# Mutating an antibody Fv against a Pseudomonas DUF3081 domain-containing protein

Target sequence: MASLKLYTYWGKWMTFDFTDRQLLSLKRHIDSDGDSTIQIGGYAFRCIQGHLYFSNGGIPGKYYFDTPLSEIMTLIDQALAAKA

Starting Fv, with each chain numbered sequentially: VH: QVQLQQSDAELVKPGASVKISCKASGYTSYSLIIHWAKQKPEQGLEWIGYIDIDKGTTKYNEKFKGKATLTADKSSSTAYMQLNSLTSEDSAVYFCKRLSAVHWGQGTTLTVSS VL: DIQMTQSPASLSVSVGETVTITCRASENIDYQLAWYQQKQGKSPQLLVYAASQLNDGVPSRFSGSGSGTQYSLKINSLQSEDFGSYYCQHADLFSETFGGGTRLEIK

Predicted structure:
Amino acid sequence: MASLKLYTYWGKWMTFDFTDRQLLSLKRHIDSDGDSTIQIGGYAFRCIQGHLYFSNGGIPGKYYFDTPLSEIMTLIDQALAAKA
Amino acid sequence: QVQLQQSDAELVKPGASVKISCKASGYTSYSLIIHWAKQKPEQGLEWIGYIDIDKGTTKYNEKFKGKATLTADKSSSTAYMQLNSLTSEDSAVYFCKRLSAVHWGQGTTLTVSS
Amino acid sequence: DIQMTQSPASLSVSVGETVTITCRASENIDYQLAWYQQKQGKSPQLLVYAASQLNDGVPSRFSGSGSGTQYSLKINSLQSEDFGSYYCQHADLFSETFGGGTRLEIK
């Protein structure tokens, strides 16, 4: 398990505790040029114009992160490396 | 804590230009998209546009194209809005805000008076 | 661009009353709606984000609701500090739209 912390558009940090397999799946999805939705850890993620959107089953609707995709990729790599 | 500090109030003559600043502090390496809004006295808020301080990309509300020019200085984390060919209709309080809903500047009052 | 229609434009009410302010979007905005309170001479302050989520430090007498094109802010048991102006906002990553505002005045 590793933590991915992303900054929401409403000014709060949101923490996702994902396995390495889940982090790699998210990374591959961000790397693809597809704009489809992927399910990870009970969340739906989609990339739109340089930003990550997610749906939280506990809060209706779709939300985006102020953290841009390039920084999210860096954070995923850091989270995977921290296992050592 | 994130803070947006705007420049002081301006009193200017019609036809002049003014440049209002918005300095972001308390940020880290994350994206700094700064939105601007106009509020005339006793009236509602109008969105002007945004600038990404890091990338320099901009987008404008069509109503404000030609009136407003958004620029930024990445090294100082400062966004600027220049307003051209000022008239009394430009007298308002101007706010900068972060893309997030939480972080607003304190406002800059512009008075255009002959 | 999305239009936000906010009503009422003004309200005159007494302390202890319950108020509902509404906002209608010209198209589905999928809970991407915020509510602000603005005191005279101050910048707007966030009350509700994501249509229904209370911002930290906001009293529980405030609540947001709605979906699709219809959204509401409810203020139960008004306090004297609740008087001022209220705005809804649709925030899109590439544009923003504000409602026309609601001035809440003491009767």

All structures and binding effects here were predicted by computer, and none was measured at the bench.

## H:Y30T, H:L99F, H:S100T and L:Q53N

H:Y30 in CDR-H1 lay against target W13 and T67 (H: and L: mark the heavy and light chains, and unprefixed residues are the target's). In CDR-H3, H:L99 touched Y64 and D66, and H:S100 touched Y9. L:Q53 in CDR-L2 met I59.

In silico, these mutations sharply lowered affinity. The variant could not be placed reliably on the target, so the cause stayed unclear and the starting design remained the running best.

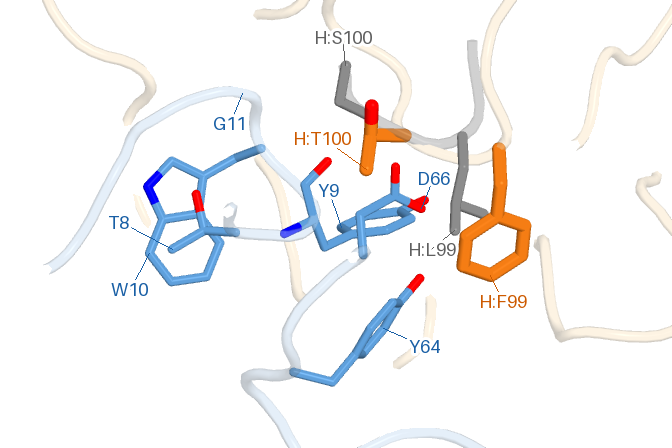
H:S100T and H:L99F near Y9, Y64 and D66, with old side chains gray, new ones orange and target residues blue. These views use one predicted model apiece and draw its polar contacts as dashes; the discussion ignores those that don't recur across predictions.

## H:S29Y, H:Y30I, H:L99A and L:A50G

H:S29 in CDR-H1 only grazed E71. H:Y30 contacted W13 and T67, H:L99 contacted Y64 and D66, and L:A50 in CDR-L2 rested against Y63.

This variant's predicted binding was stronger than that of the running best, and all four mutations were carried forward. H:Y29 lay along the target helix at E71 and L75, hydrogen-bonding to Q78 and, through its backbone, to T67. H:I30 nestled against Y7, W13 and D66.

New backbone hydrogen bonds joined H:A99 to Y64, L:G50 to Y9 and the unmutated H:S31 to D66. Smaller side chains may have let the loops settle closer while the tyrosine covered more helix, though no mutation was tested alone.

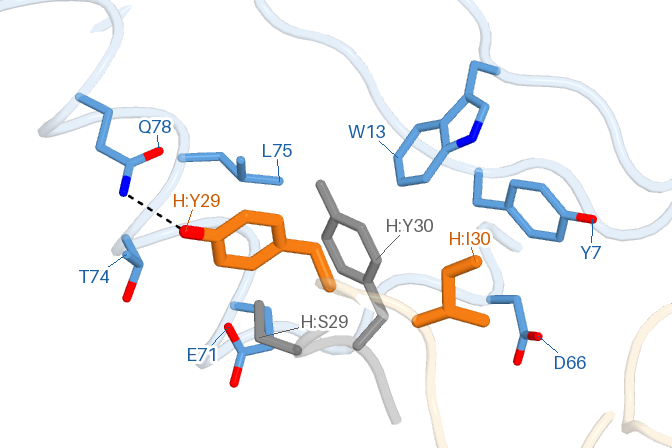
H:S29Y and H:Y30I near W13, E71, L75 and Q78, with the old binder laid onto the new pose.

## H:A101T and L:A91I

H:A101 in CDR-H3 touched Y9 and shared a backbone-to-backbone hydrogen bond with it. L:A91 in CDR-L3 also touched Y9.

With this pair, modelled binding went down against the running best. H:T101 kept the alanine's contacts, L:I91 additionally reached Y64, and L:Y49 gained a hydrogen bond to W10, but L:F94 lost H51. Two branched side chains may have crowded Y9, although the contacts offered no clear explanation.

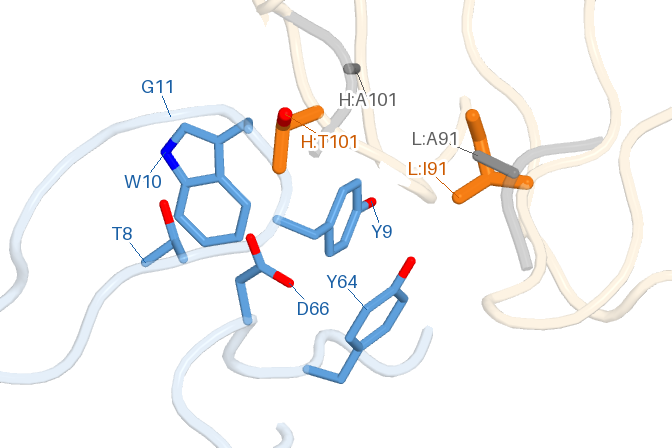
H:A101T and L:A91I near Y9, W10 and Y64.

## H:S100R, L:Y31L, L:G50S and L:D56S

H:S100 touched Y9, to which the L:G50 backbone was hydrogen-bonded. L:Y31 in CDR-L1 covered P60 and G61, and L:D56 in CDR-L2 formed a salt bridge with K12.

Applied to the running best, this set was predicted to be highly detrimental, and no dependable complex emerged. Removing the charge opposite K12 or putting a long arginine beside Y9 could each have contributed.

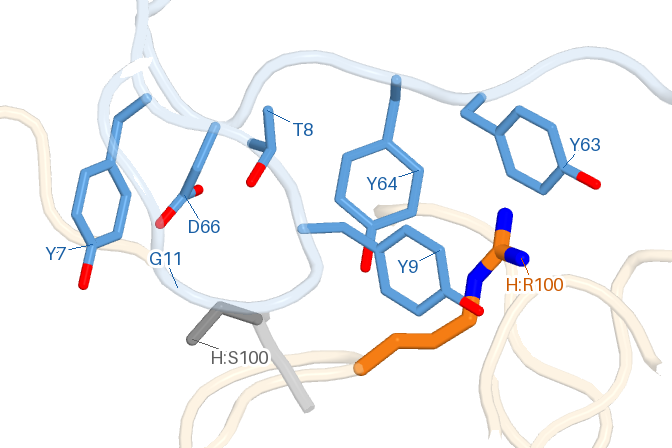
H:S100R near Y7, Y9 and D66, with the variant laid onto the earlier design's pose.

## L:D30H and L:F94S

L:D30 in CDR-L1 brushed G61 and K62, while L:F94 in CDR-L3 leaned on Q49 and H51.

In silico, the two mutations cut affinity substantially. L:H30 stayed peripheral, and L:S94 hydrogen-bonded to Q49 but no longer reached H51. Other light-chain residues gained hydrogen bonds to K62 and Y63, while contacts with I59 and P60 and the H:Y29 bond to Q78 disappeared. The new polar contacts apparently did not repay the lost packing.

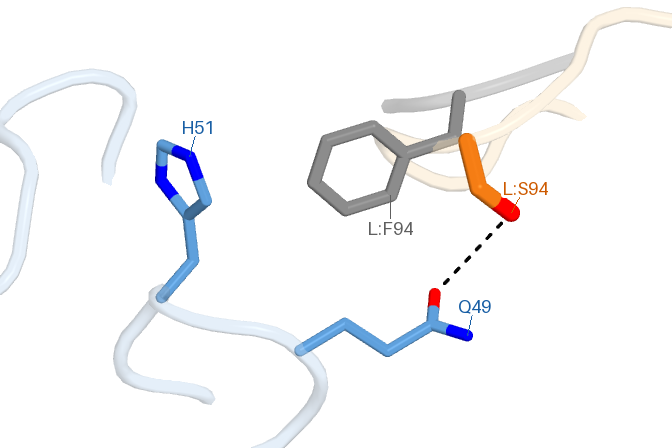
L:F94S beside Q49 and H51.

## H:I33Q, L:D30S, L:A34W and L:F94Q

H:I33 in CDR-H1 skimmed H51, and L:D30 skimmed G61 and K62. L:A34 in CDR-L1 had no consistent target contact, while L:F94 lay against Q49 and H51.

Computed binding for this variant was far weaker than that of the running best, and its position on the target was uncertain. Position L:34 usually faces the heavy chain, so a tryptophan there might have disturbed the Fv itself.

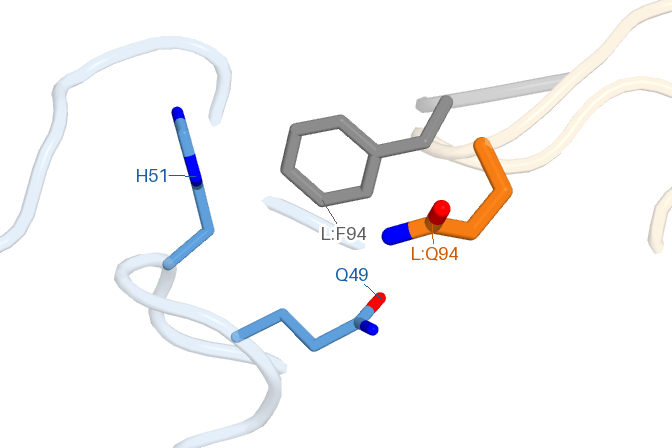
L:F94Q beside Q49 and H51, with the variant laid onto the earlier design's pose.

## H:I30R, H:S100E, H:A101M and L:L93Y

H:I30 sat against Y7, W13 and D66. H:S100 and H:A101 both met Y9, and L:L93 in CDR-L3 touched H51 and Y64.

With these four, predicted binding fell far below the running best. No trustworthy pose was found. Every replacement was larger than the original and two brought charge next to aromatic rings, so crowding or poor solvation was plausible.

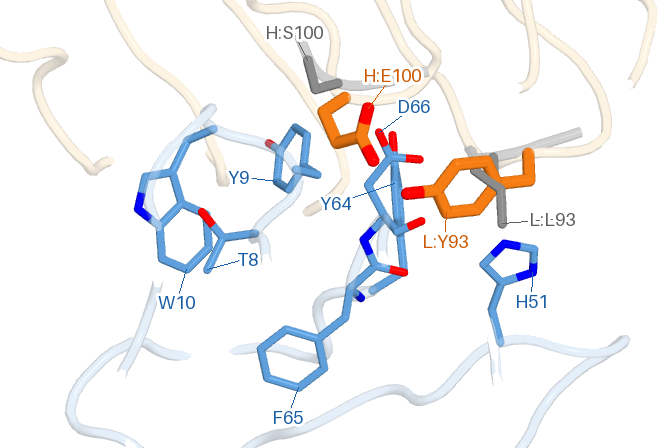
H:S100E and L:L93Y near Y9, H51 and Y64, with the variant laid onto the earlier design's pose.

## L:Y49F and L:G50K

The framework residue L:Y49 lay against Y9 and W10, next to the backbone hydrogen bond from L:G50 to Y9.

This pair was predicted to be very harmful to binding and gave no reliable complex. Dropping a hydroxyl was the milder chemical change, which made a long, charged lysine in place of glycine the likelier problem.

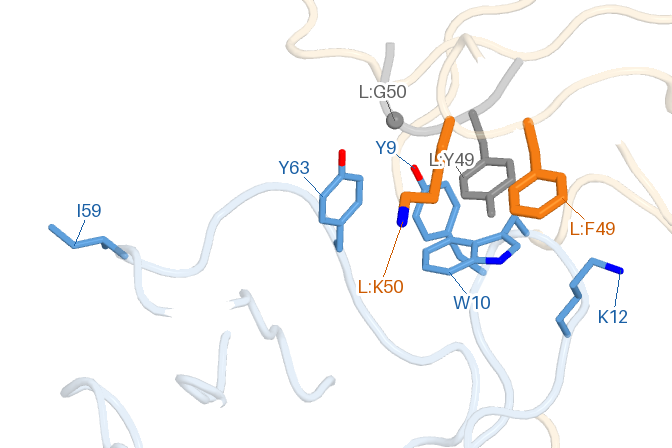
L:G50K and L:Y49F near Y9, W10 and Y63.

## H:A99Y and L:Y49K

H:A99 made a backbone hydrogen bond to Y64, and L:Y49 contacted the rings of Y9 and W10.

In silico, these mutations greatly reduced affinity, leaving the binding mode unresolved. Tyrosine may have been too bulky for the backbone to approach Y64, and lysine was probably a poor substitute for a ring beside two aromatics.

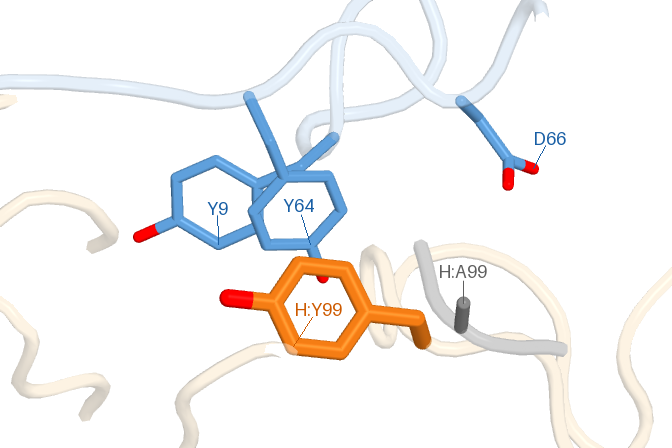
H:A99Y near Y9, Y64 and D66, with the variant laid onto the earlier design's pose.

## H:Y29S, H:S100T, L:G50A and L:Q53N

H:Y29 spanned T67, E71, L75 and Q78. H:S100 and L:G50 engaged Y9, and L:Q53 touched I59.

The variant, which restored the starting residues at H:29 and L:50, was predicted to bind more weakly than the running best. H:S29 touched and hydrogen-bonded to E71 but gave up the tyrosine's other partners, the most obvious candidate for the loss. H:T100 added contact with D66, L:N53 kept I59, and L:A50 touched Y63. The L:50 backbone bond to Y9 survived, so it did not require glycine.

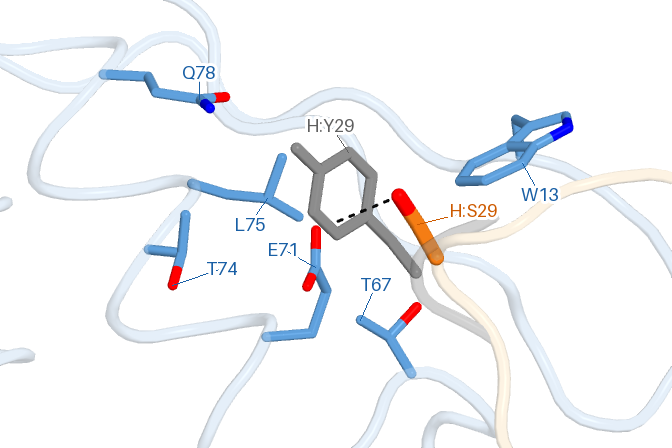
H:Y29S near T67, E71, L75 and Q78.

## H:I33V and L:D56P

H:I33 made only slight contact with H51, and L:D56 paired with K12.

With this pair, computed binding dropped steeply against the running best, and the Fv found no convincing placement. Proline could not form the salt bridge and would have constrained the backbone, though a role for the valine could not be excluded.

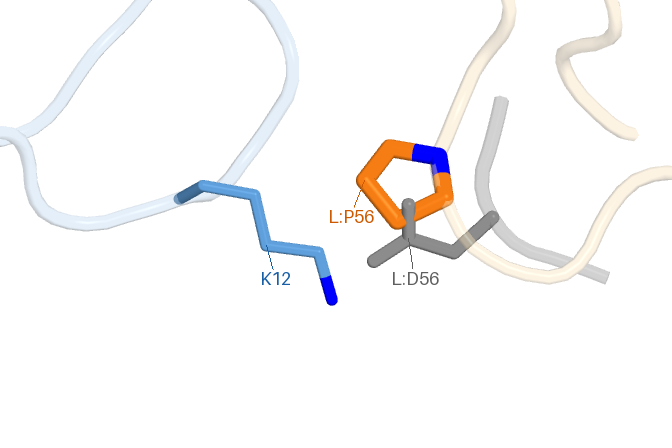
L:D56P beside K12.

## H:S31N, L:L33N, L:D56E and L:F94Y

H:S31 in CDR-H1 held D66 through hydrogen bonds, including one between backbones. L:L33 in CDR-L1 grazed Y9, L:D56 paired with K12, and L:F94 met Q49 and H51.

Applied together, these mutations were predicted to be strongly detrimental, and no credible pose resulted. Three looked conservative, but L:L33N put a polar group at a position that normally anchors its loop in the domain core, one possible cause.

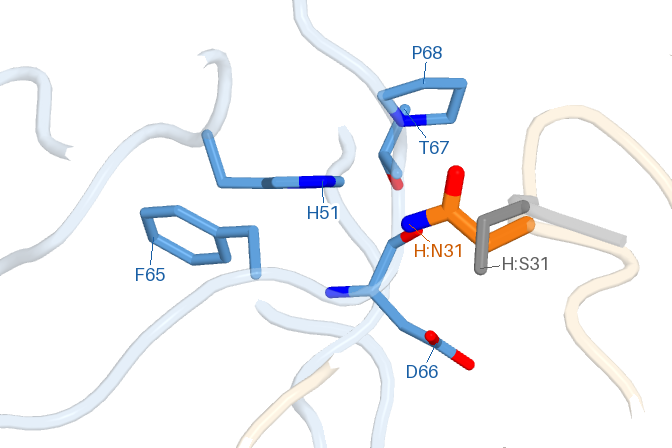
H:S31N near D66, T67 and P68.

## H:S100Q and L:Q53H

H:S100 rested against Y9, and L:Q53 against I59.

In silico, this pair lowered affinity by a wide margin. H:Q100 still touched Y9, while L:H53 kept I59 and added packing and a hydrogen bond with Y63. However, H:A99 lost its backbone bond to Y64, and H:A101 lost both its bond and its packing with Y9. The longer glutamine may have displaced CDR-H3, costing more than the histidine added.

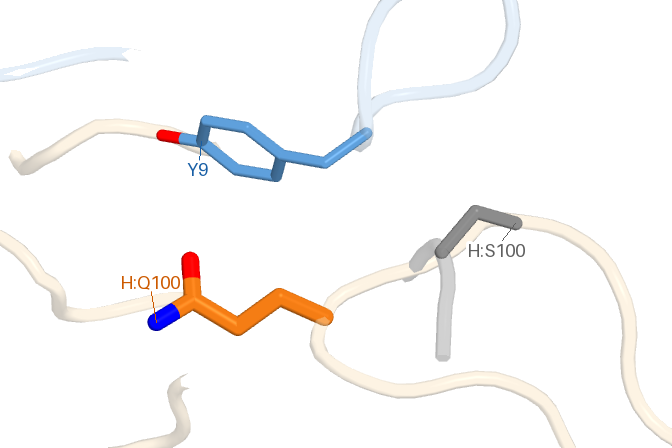
H:S100Q beside Y9, with the old binder laid onto the new pose.

## H:S100D and L:E96P

H:S100 contacted Y9, whereas L:E96 in CDR-L3 had no lasting contact with the target.

This variant's predicted binding was much stronger than that of the running best, and both mutations were carried forward. H:D100 touched Y7 as well as Y9, while H:H103 lost its packing against Y7. L:P96 stayed off the target.

The contacts did not explain so large a gain, especially as H:D100 sat near the like-charged D66. Aspartate may have been short enough to fit, or proline may have stiffened CDR-L3 and removed an awkward charge. The two effects could not be separated.

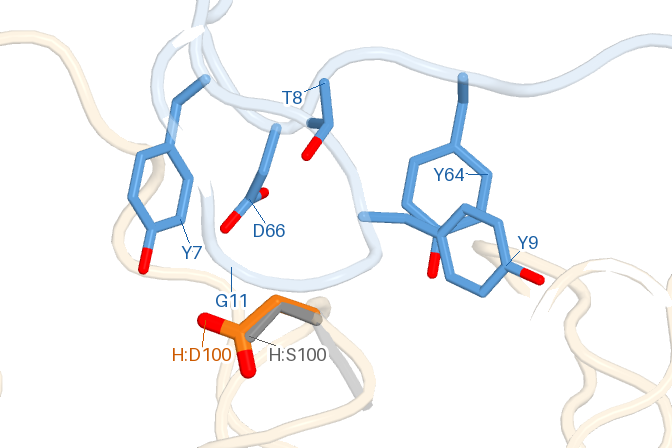
H:S100D near Y7, Y9 and D66.

## H:Y29L, H:A99N, L:G50A and L:Q53N

H:Y29 engaged T67 and the helix residues E71, L75 and Q78. H:A99 and L:G50 made backbone bonds to Y64 and Y9 respectively, and L:Q53 touched I59.

With these four, modelled binding was far down on the new running best. H:L29 only brushed T67, E71 and L75, H:N99 lost the Y64 bond, and L:N53 left I59 to graze Y63. L:A50 kept the Y9 bond and touched Y63, but L:Q32 lost its hydrogen bond to the K62 backbone. Leucine lacked tyrosine's reach and hydroxyl, which probably contributed to a broadly looser interface.

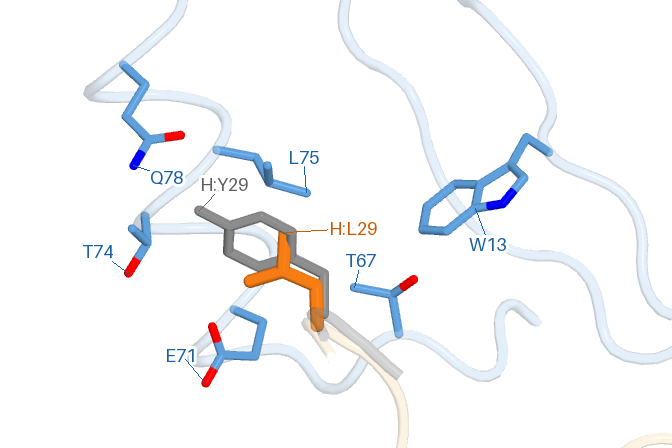
H:Y29L near T67, E71, L75 and Q78.

## H:I33L, H:A99L, L:Y49F and L:G50Q

H:I33 skimmed H51, and H:A99 bonded to Y64. L:Y49 lay against Y9 and W10, with L:G50 bonded to Y9.

This set was predicted to be severely detrimental to binding. L:F49 kept both aromatic contacts, and L:Q50 added hydrogen bonds to Y9 and the K62 backbone, plus contact with Y63.

On the heavy chain, H:L33 lost touch with the target and H:L99 traded the Y64 bond for contact with D66. H:R98 gained a salt bridge to D66, but H:S31 lost its backbone pairing with that residue and its contact with P68. As in the starting design, leucine at H:99 may have held the loops away.

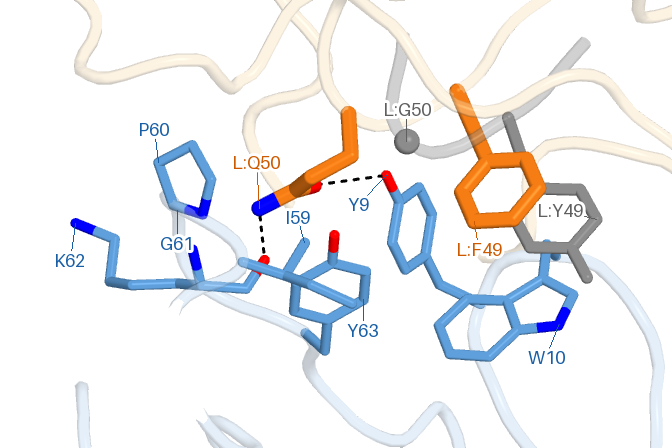
L:G50Q and L:Y49F near Y9, W10, K62 and Y63.

## H:S31R and L:L93F

H:S31 hydrogen-bonded to D66 and touched P68, while L:L93 sat against H51 and Y64.

In silico, these mutations weakened binding considerably, and the complex could not be modelled with confidence. An arginine near D66 might look attractive, but either larger side chain could have disrupted a close fit.

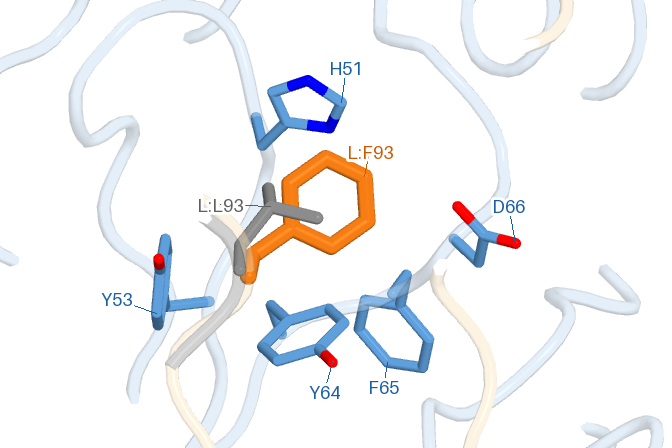
L:L93F near H51, Y53 and Y64, with the variant laid onto the earlier design's pose.

## H:A99N, L:Q32E, L:G50A and L:D92L

H:A99 and L:G50 made their backbone bonds to Y64 and Y9. L:Q32 in CDR-L1 hydrogen-bonded to the K62 backbone, and L:D92 in CDR-L3 grazed Y64.

Predicted binding for this variant was weaker than that of the running best. This time H:N99 kept the Y64 bond and added one to D66. L:A50 kept Y9 and touched Y63, L:L92 merely brushed Y53, and H:S31 lost P68. L:E32 lost the K62 bond, perhaps because glutamate, unlike glutamine, cannot donate a hydrogen bond to a backbone carbonyl.

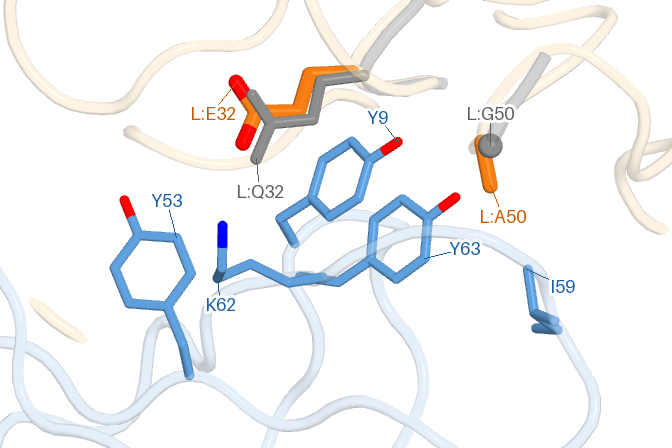
L:G50A and L:Q32E near Y9, K62 and Y63.

## What the predictions favor against this target

The best design carried H:S29Y, H:Y30I, H:L99A, H:S100D, L:A50G and L:E96P. It had a confidently modelled interface and far stronger predicted binding than the start.

Its sequence: VH: QVQLQQSDAELVKPGASVKISCKASGYTYISLIIHWAKQKPEQGLEWIGYIDIDKGTTKYNEKFKGKATLTADKSSSTAYMQLNSLTSEDSAVYFCKRADAVHWGQGTTLTVSS VL: DIQMTQSPASLSVSVGETVTITCRASENIDYQLAWYQQKQGKSPQLLVYGASQLNDGVPSRFSGSGSGTQYSLKINSLQSEDFGSYYCQHADLFSPTFGGGTRLEIK

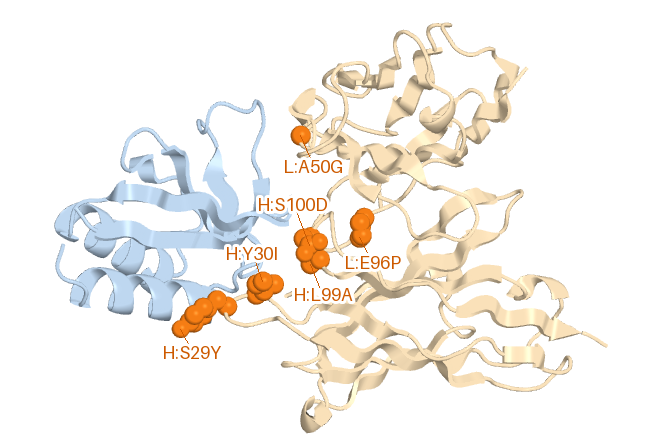
The final complex, with the target pale blue, the binder pale orange and side chains that differ from the start as orange spheres.

The predictions favored small residues around Y9, Y64 and D66, where backbone hydrogen bonds carried much of the interface: serine at H:31, alanine at H:99 and H:101, and glycine at L:50. Alanine at L:91 also suited Y9. Short aspartate at H:100 did best, in company with proline at L:96.

Around that center, they favored tyrosine at H:29 along the helix and isoleucine at H:30 against Y7 and W13. On the light chain, the preferred design kept aromatics at L:31, L:49 and L:94 against P60, W10 and Q49 respectively, and leucine at L:93 against H51 and Y64. It also kept glutamine at L:32 for the K62 backbone and aspartate at L:56 for K12.

The changes to avoid appeared to be bulk at H:99 or L:50, long side chains at H:100, and loss of the H:29 ring or the K12 salt bridge. Extra hydrogen bonds elsewhere did not rescue variants that lost the central backbone contacts. Because mutations were always tried in groups, each single-position preference remains an inference.